A tyrosine in a loop of this target, a peptidoglycan binding-like domain-containing protein from Actinomycetes, lies within a largely nonpolar patch bordered by polar and charged side chains. A 79-residue minibinder lays its second helix across that patch. All structures and binding effects described here are computed, not measured.

Target sequence: MIIEHMQKRIKRFMATLGVFAAAGAMSVTVAPAATASTATTTALPTCTKVFQYLPASSGDSWDCLLSQGISNNAVHALQVSLNNCNGQSLAEDGIYGPATRSAVMDVQRSAGIAVDGVYGPNTRKNMLWLTATGCNSRDW

Starting binder sequence: QKIDMKELQAELYELLEQNGFSHDEKGDYSFKFWVAFYQYNKTGKAPKELFNLDYLPKTVKEEMEKKHPEVYELFFKKQ

Each trial mutates the binder and is compared with the parent, the best design up to that point.

## Trial 1

Ala10→Asp/Gln39→Lys/Leu50→Ser alters two residues with no lasting target contact, plus Gln39, which grazes target Glu92. The set is expected to help and becomes the parent. Lys39 forms a salt bridge with Glu92, the likeliest source of the gain, although the three mutations are not separated.

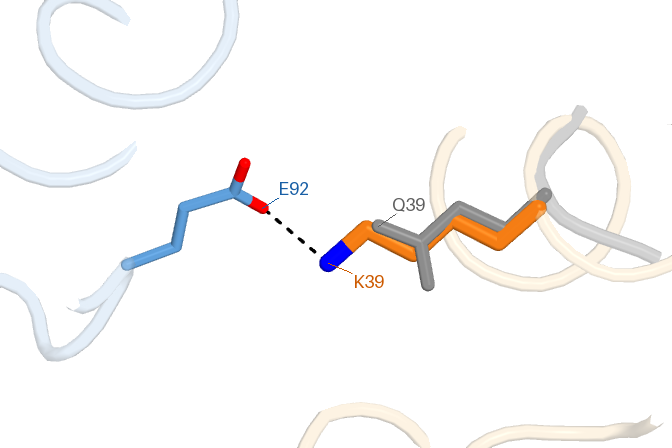
Gln39→Lys beside target Glu92, with the old side chain gray, the new one orange and target residues blue. Throughout, dashed lines are the polar contacts of just the one model drawn; some don't hold up in repeat predictions, and the text doesn't count them.

## Trial 2

Lys32→Phe replaces a hydrogen-bond partner of target Asn73. Predicted binding is about unchanged, and the parent stays. Phe32 rests against target Asn73 and His76, but the hydrogen bond goes and binder Phe31 loses touch with His76, so the effects may cancel.

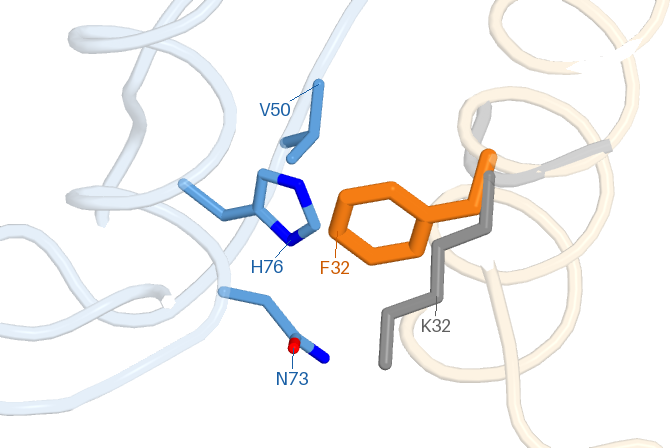
Lys32→Phe with target Val50, Asn73 and His76.

## Trial 3

Val35→Asn/Tyr38→Lys changes the residues covering target Val80 and Leu130, respectively. The result is a large predicted loss, with no reliable binding pose. Polar side chains probably make poor covers for these aliphatic residues.

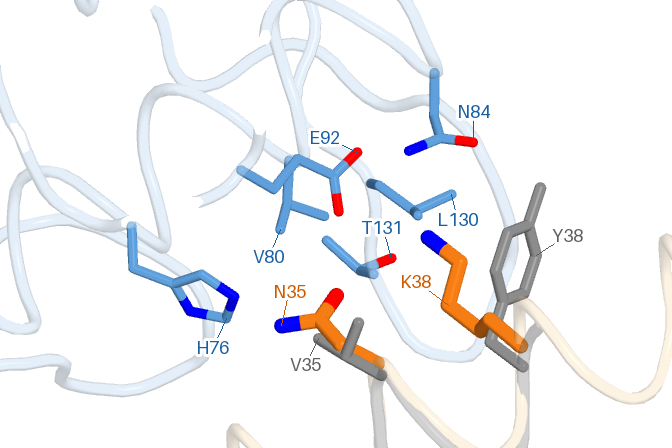
Val35→Asn/Tyr38→Lys laid onto the parent's pose, near target Val80 and Leu130.

## Trial 4

In Asp24→Glu/Phe31→Met, the aspartate pairs with target Lys49 while lying near the like charge of target Asp60. The phenylalanine touches target Val50, Tyr53, His76, Ala77 and Val80. The pair is expected to hurt badly, and the variant cannot be placed with confidence. Flexible methionine may fill the ring's pocket poorly, or the longer acid may misalign the salt bridge.

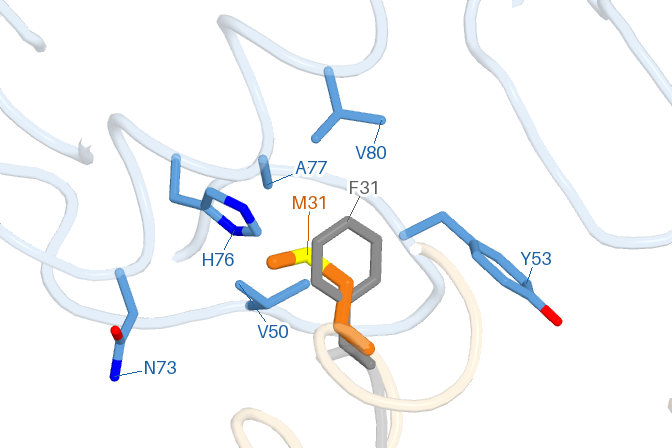
Phe31→Met laid onto the parent's pose, among target Val50, Tyr53, His76, Ala77 and Val80.

## Trial 5

Asp24→Lys/Glu49→Tyr reverses the charge facing target Lys49 and changes a binder loop residue with no steady contact. A large loss is predicted, and the pose is uncertain. Turning a salt bridge into a repulsion between lysines is the more plausible cause.

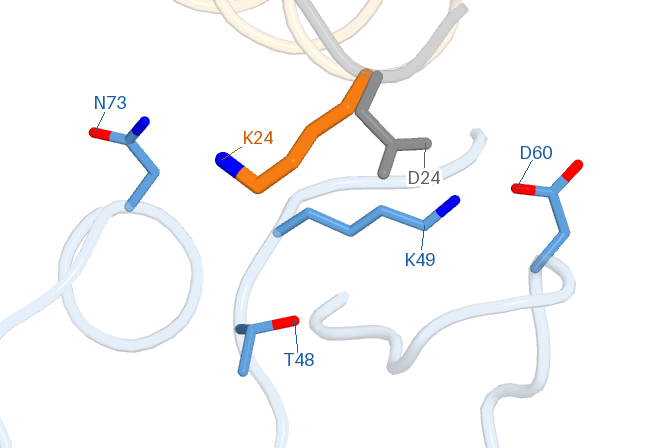
Asp24→Lys laid onto the parent's pose, near target Lys49 and Asp60.

## Trial 6

Gln9→Leu/Phe31→His/Trp34→Leu replaces a hydrogen bond from Gln9 to target Tyr53, the pocket-filling ring at 31, and a tryptophan lying on target Tyr53, Leu130, Thr131 and Ala132. A predicted gain makes this the new parent.

His31 keeps the pocket contacts except Tyr53 and hydrogen-bonds to target His76. Leu34 gives up Ala132, which binder Leu9 and Met5 now cover. Binder Lys6 reaches target Thr133 and binder His23 meets target Phe51, while binder Asp28 leaves Lys49 and Lys32 loses its bond to Asn73. A smaller residue at 34 may let the first helix approach, but no single mutation can be credited.

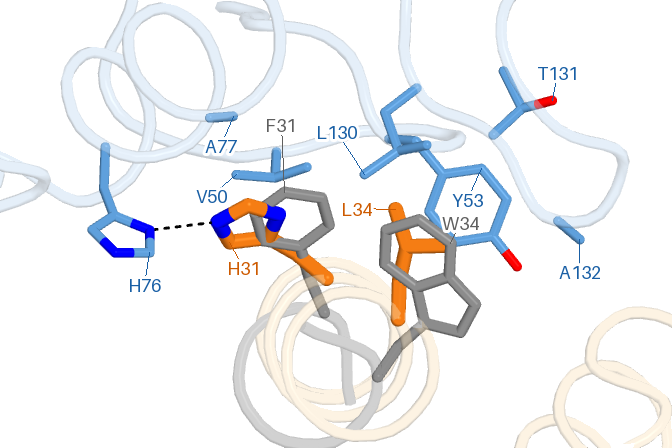
Phe31→His/Trp34→Leu with target Tyr53, His76, Leu130 and Ala132.

## Trial 7

Asp24→Val/Lys32→Gln/Lys39→Arg alters the salt bridges to target Lys49 and Glu92, along with a glancing contact on target Asn73. This is expected to hurt. Arg39 keeps its bridge and Gln32 makes no steady contact. Val24 touches Lys49 without pairing with its charge, and binder His23 loses target Phe51 and Asp60, so the loss probably arises at this end of the helix.

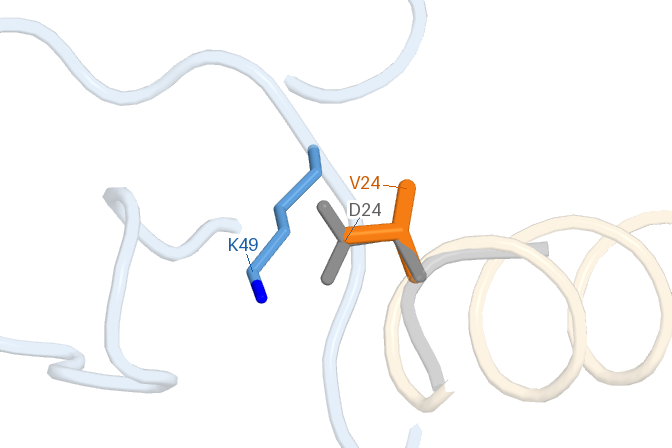
Asp24→Val beside target Lys49.

## Trial 8

Asp28→Lys removes hydrogen bonds to target Asn73 and the backbone of target Val50. On its own, it brings a large predicted loss. Lys28 only brushes Asn73, and binder His31 trades target His76 for Tyr53. Beyond the missing bonds, a long cationic side chain may be unwelcome so near target Lys49.

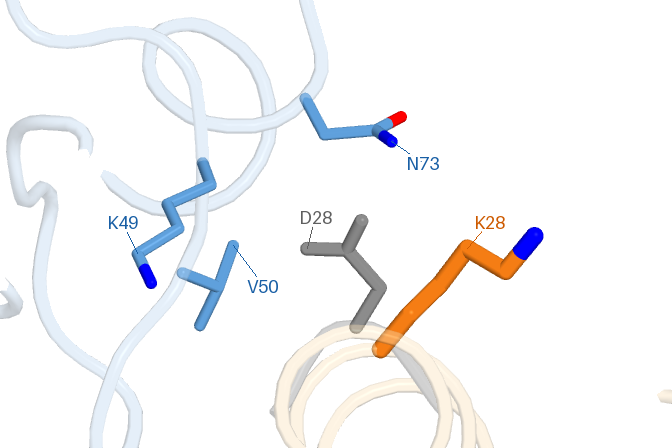
Asp28→Lys with target Lys49, Val50 and Asn73.

## Trial 9

Asp28→Glu/His31→Phe/Glu65→Lys changes that same aspartate, the histidine bonded to target His76, and a residue away from the interface. The predicted loss leaves the parent in place. Glu28 keeps the bond to Asn73 but not to the Val50 backbone, and Phe31 regains Tyr53 but cannot hydrogen-bond to His76. Either missing bond could be responsible.

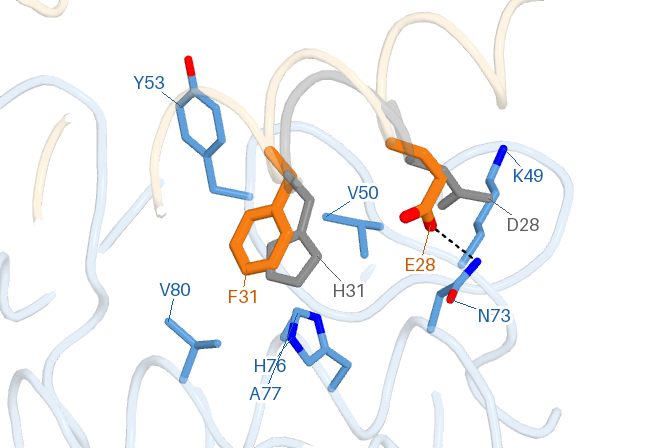
Asp28→Glu/His31→Phe with target Val50, Tyr53, Asn73 and His76.

## Trial 10

Leu9→Val shortens a side chain resting on target Ala132. The mutation is expected to hurt. The pose shifts: Val9 meets target Tyr53, binder Leu34 picks up Ala132, and binder Lys6 and His31 lose their packing against target Thr133 and His76, respectively. Leucine's reach seems to help seat the first helix.

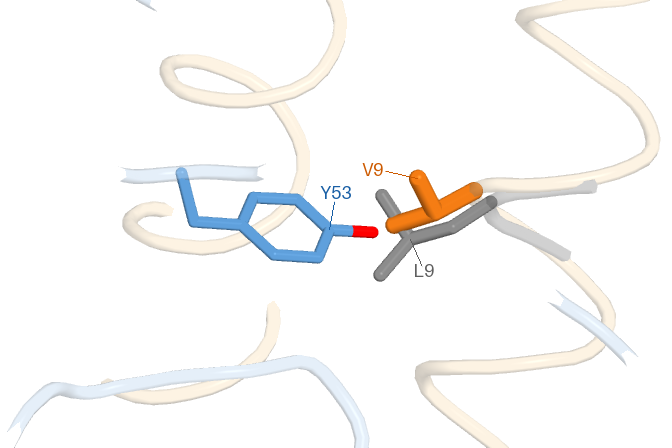
Leu9→Val beside target Tyr53, with the old binder laid onto the new pose.

## Trial 11

Met5→Arg/Tyr38→Phe/Lys39→Gln changes the contacts with target Ala132, with Asn84 and Leu130, and with Glu92, in that order. The predicted loss is large, and no dependable pose emerges. The variant gives up a salt bridge and a hydroxyl and puts a charge at a nonpolar contact, any of which might matter.

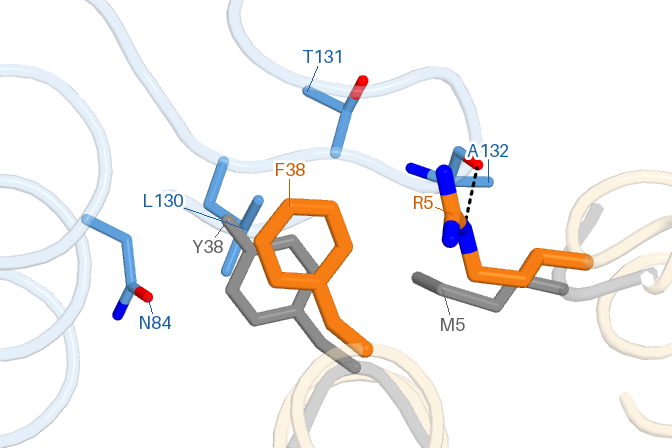
Met5→Arg/Tyr38→Phe with target Asn84, Leu130 and Ala132.

## Trial 12

His31→Thr/Lys32→Asn/Val35→Met replaces the pocket histidine, a lysine skimming target Asn73 and the valine on target Val80. Together they are expected to hurt greatly, leaving the placement unresolved. Threonine may underfill the pocket, and methionine may crowd Val80.

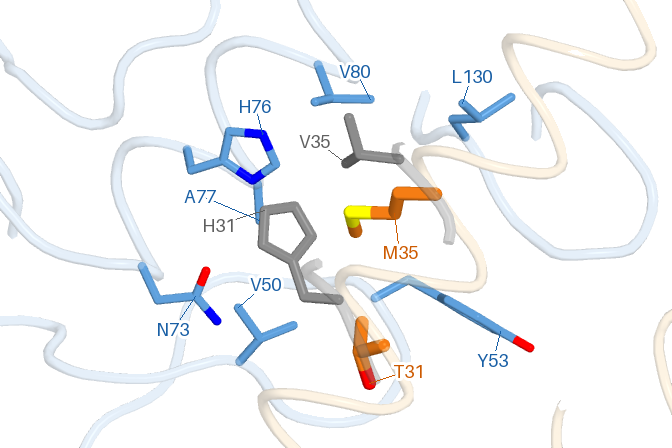
His31→Thr/Val35→Met with target Val50, His76, Ala77 and Val80.

## Trial 13

Asp24→Phe/Asp28→Met exchanges the acids that engage target Lys49, Asn73 and the Val50 backbone. A large predicted loss follows, without a trustworthy pose. Nonpolar side chains cannot replace those bonds and probably leave the target's polar groups unsatisfied.

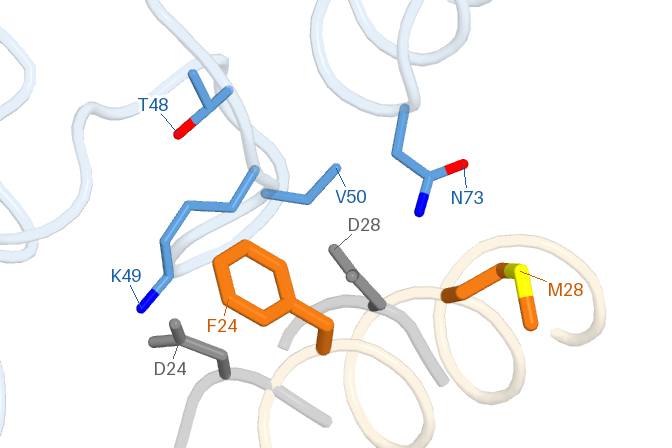
Asp24→Phe/Asp28→Met with target Lys49, Val50 and Asn73.

## Trial 14

Lys6→Tyr/His31→Leu/Leu34→Trp changes a lysine on target Ala132 and Thr133, the histidine bonded to target His76, and the leucine on target Tyr53, Leu130 and Thr131. The set is expected to hurt severely, and the pose is again doubtful. Leu31 offers neither a ring nor a hydrogen bond. Tryptophan, accommodated in the starting design, may now compete for space with the first helix.

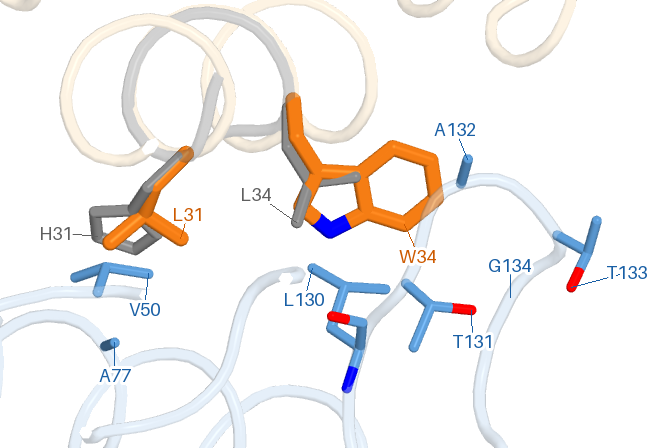
His31→Leu/Leu34→Trp laid onto the parent's pose, near target Val50, Ala77, Leu130 and Ala132.

## Trial 15

Gly27→Asn/Asp28→Asn replaces a glycine that scarcely reaches target Val50 and the aspartate bonded to the Val50 backbone and Asn73. The pair gives a predicted gain and is carried forward.

Asn27 lies against target Phe51 and hydrogen-bonds to the backbone of target Gln52. Asn28 only grazes Asn73, and binder His31 moves from His76 to Tyr53. These losses resemble those of Asp28→Lys, which suggests that the new contacts at 27 compensate, or that a small neutral residue at 28 costs less than lysine.

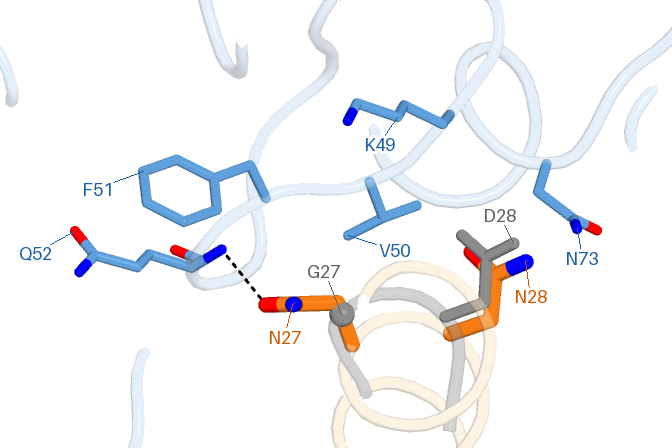
Gly27→Asn/Asp28→Asn with target Val50, Phe51, Gln52 and Asn73.

## Trial 16

Leu34→Met/Tyr38→Lys alters the leucine on target Tyr53, Leu130 and Thr131 and the tyrosine on target Asn84 and Leu130. The outcome is a large predicted loss. Met34 keeps the same partners. Lys38 touches Leu130 and Ala132 and bonds to the Thr131 backbone, but leaves Asn84. These contacts apparently do not replace a broad aromatic face.

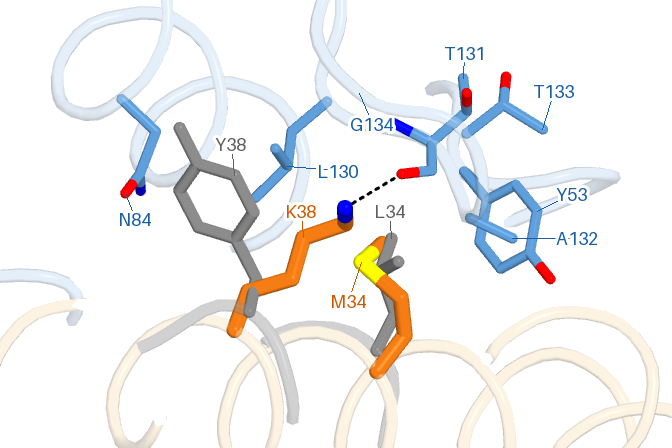
Leu34→Met/Tyr38→Lys with target Tyr53, Asn84, Leu130 and Thr131.

## Trial 17

In His23→Ser/Asn27→Gln/Phe51→Lys, the histidine touches target Phe51 and bonds to target Asp60, and the asparagine engages target Phe51 and Gln52. The binder's own Phe51 has no steady target contact. The combination is expected to hurt. Gln27 preserves its contacts, but Ser23 makes none, and binder Glu49 comes near the like charge of target Glu92. Both changes plausibly contribute.

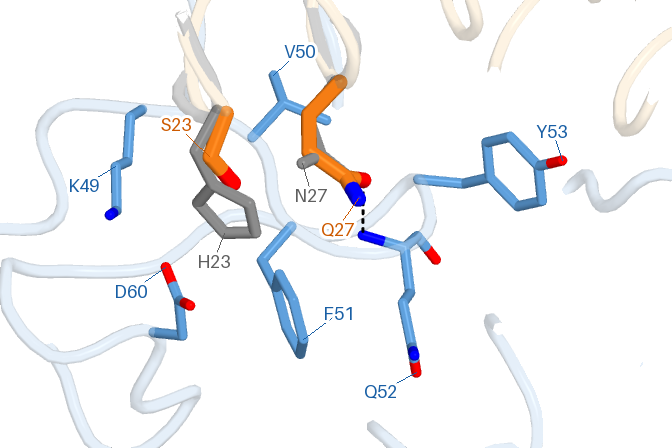
His23→Ser/Asn27→Gln with target Phe51, Gln52 and Asp60.

## Trial 18

Leu9→Met/Leu34→Val/Tyr38→His changes the residue on target Ala132 and both residues on target Leu130. A large loss is predicted. Met9 keeps Ala132, though binder Lys6 loses it. Val34 trades Leu130 for Ala132, and His38 retains Leu130 but not Asn84. The smaller side chains at 34 and 38 probably cover this patch too thinly.

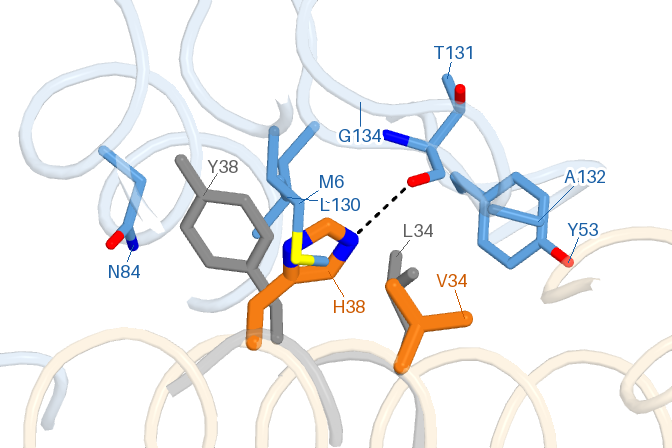
Leu34→Val/Tyr38→His with target Tyr53, Asn84, Leu130 and Ala132.

## Trial 19

Lys32→Phe returns in a parent whose Lys32 has no steady target contact. Here it is expected to help, and it is kept. Phe32 lies against target Asn73 and His76, while binder His31 leaves Tyr53 and recovers its hydrogen bond to His76. Unlike in trial 2, the lysine has no bond to give up and residue 31 gains His76 instead of losing it, which may explain the difference.

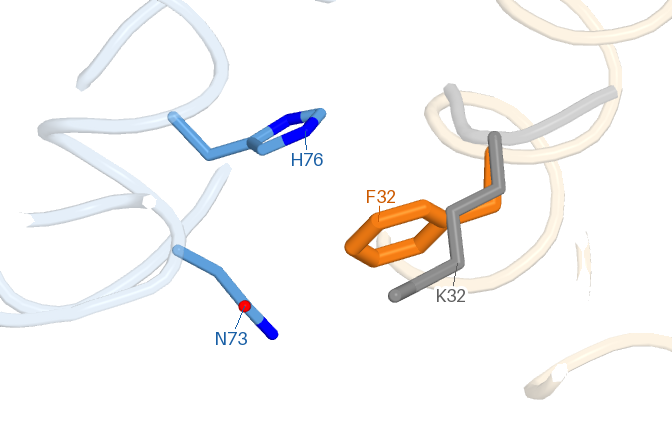
Lys32→Phe with target Asn73 and His76.

## The best design

The trial 19 variant is the best overall, with a confidently modelled interface and a large predicted gain over the start. It carries Gln9→Leu/Ala10→Asp/Gly27→Asn/Asp28→Asn/Phe31→His/Lys32→Phe/Trp34→Leu/Gln39→Lys/Leu50→Ser.

Final binder sequence: QKIDMKELLDELYELLEQNGFSHDEKNNYSHFFLVAFYKYNKTGKAPKESFNLDYLPKTVKEEMEKKHPEVYELFFKKQ

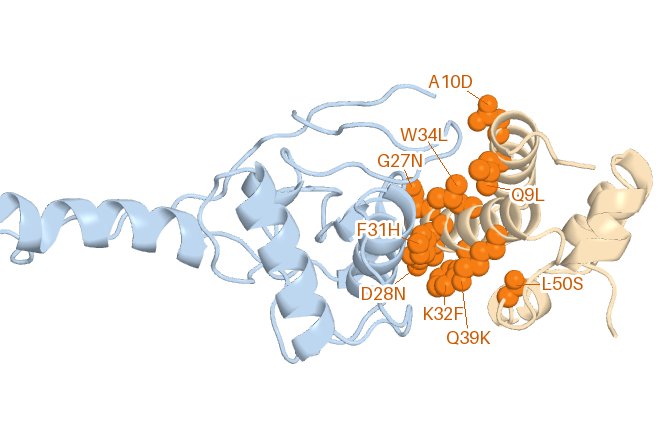
The whole final complex, with the target pale blue, the binder pale orange and side chains that differ from the start as orange spheres.

## What the target wants

The predictions favor a ring at binder position 31, in the pocket formed by target Val50, His76, Ala77 and Val80. Histidine, which can bond to His76, works well there with Phe32 beside it. They also favor Leu34, Val35 and Tyr38 over the target's Tyr53, Val80 and Leu130, with Met5, Lys6 and Leu9 of the first helix covering target Ala132 and Thr133.

At the polar edges, the favored residues are His23 for target Asp60 and Phe51, Asp24 for target Lys49, an amide at 27 for the target Gln52 backbone, and a positive charge at 39 for target Glu92. Position 28 appears to suit aspartate, or asparagine when Asn27 is present.

The predictions argue against lysine at 28 and valine at 9, both tested alone. Evidence from combined mutations also cautions against replacing Asp24 or Tyr38, shortening His23, or removing the ring at 31.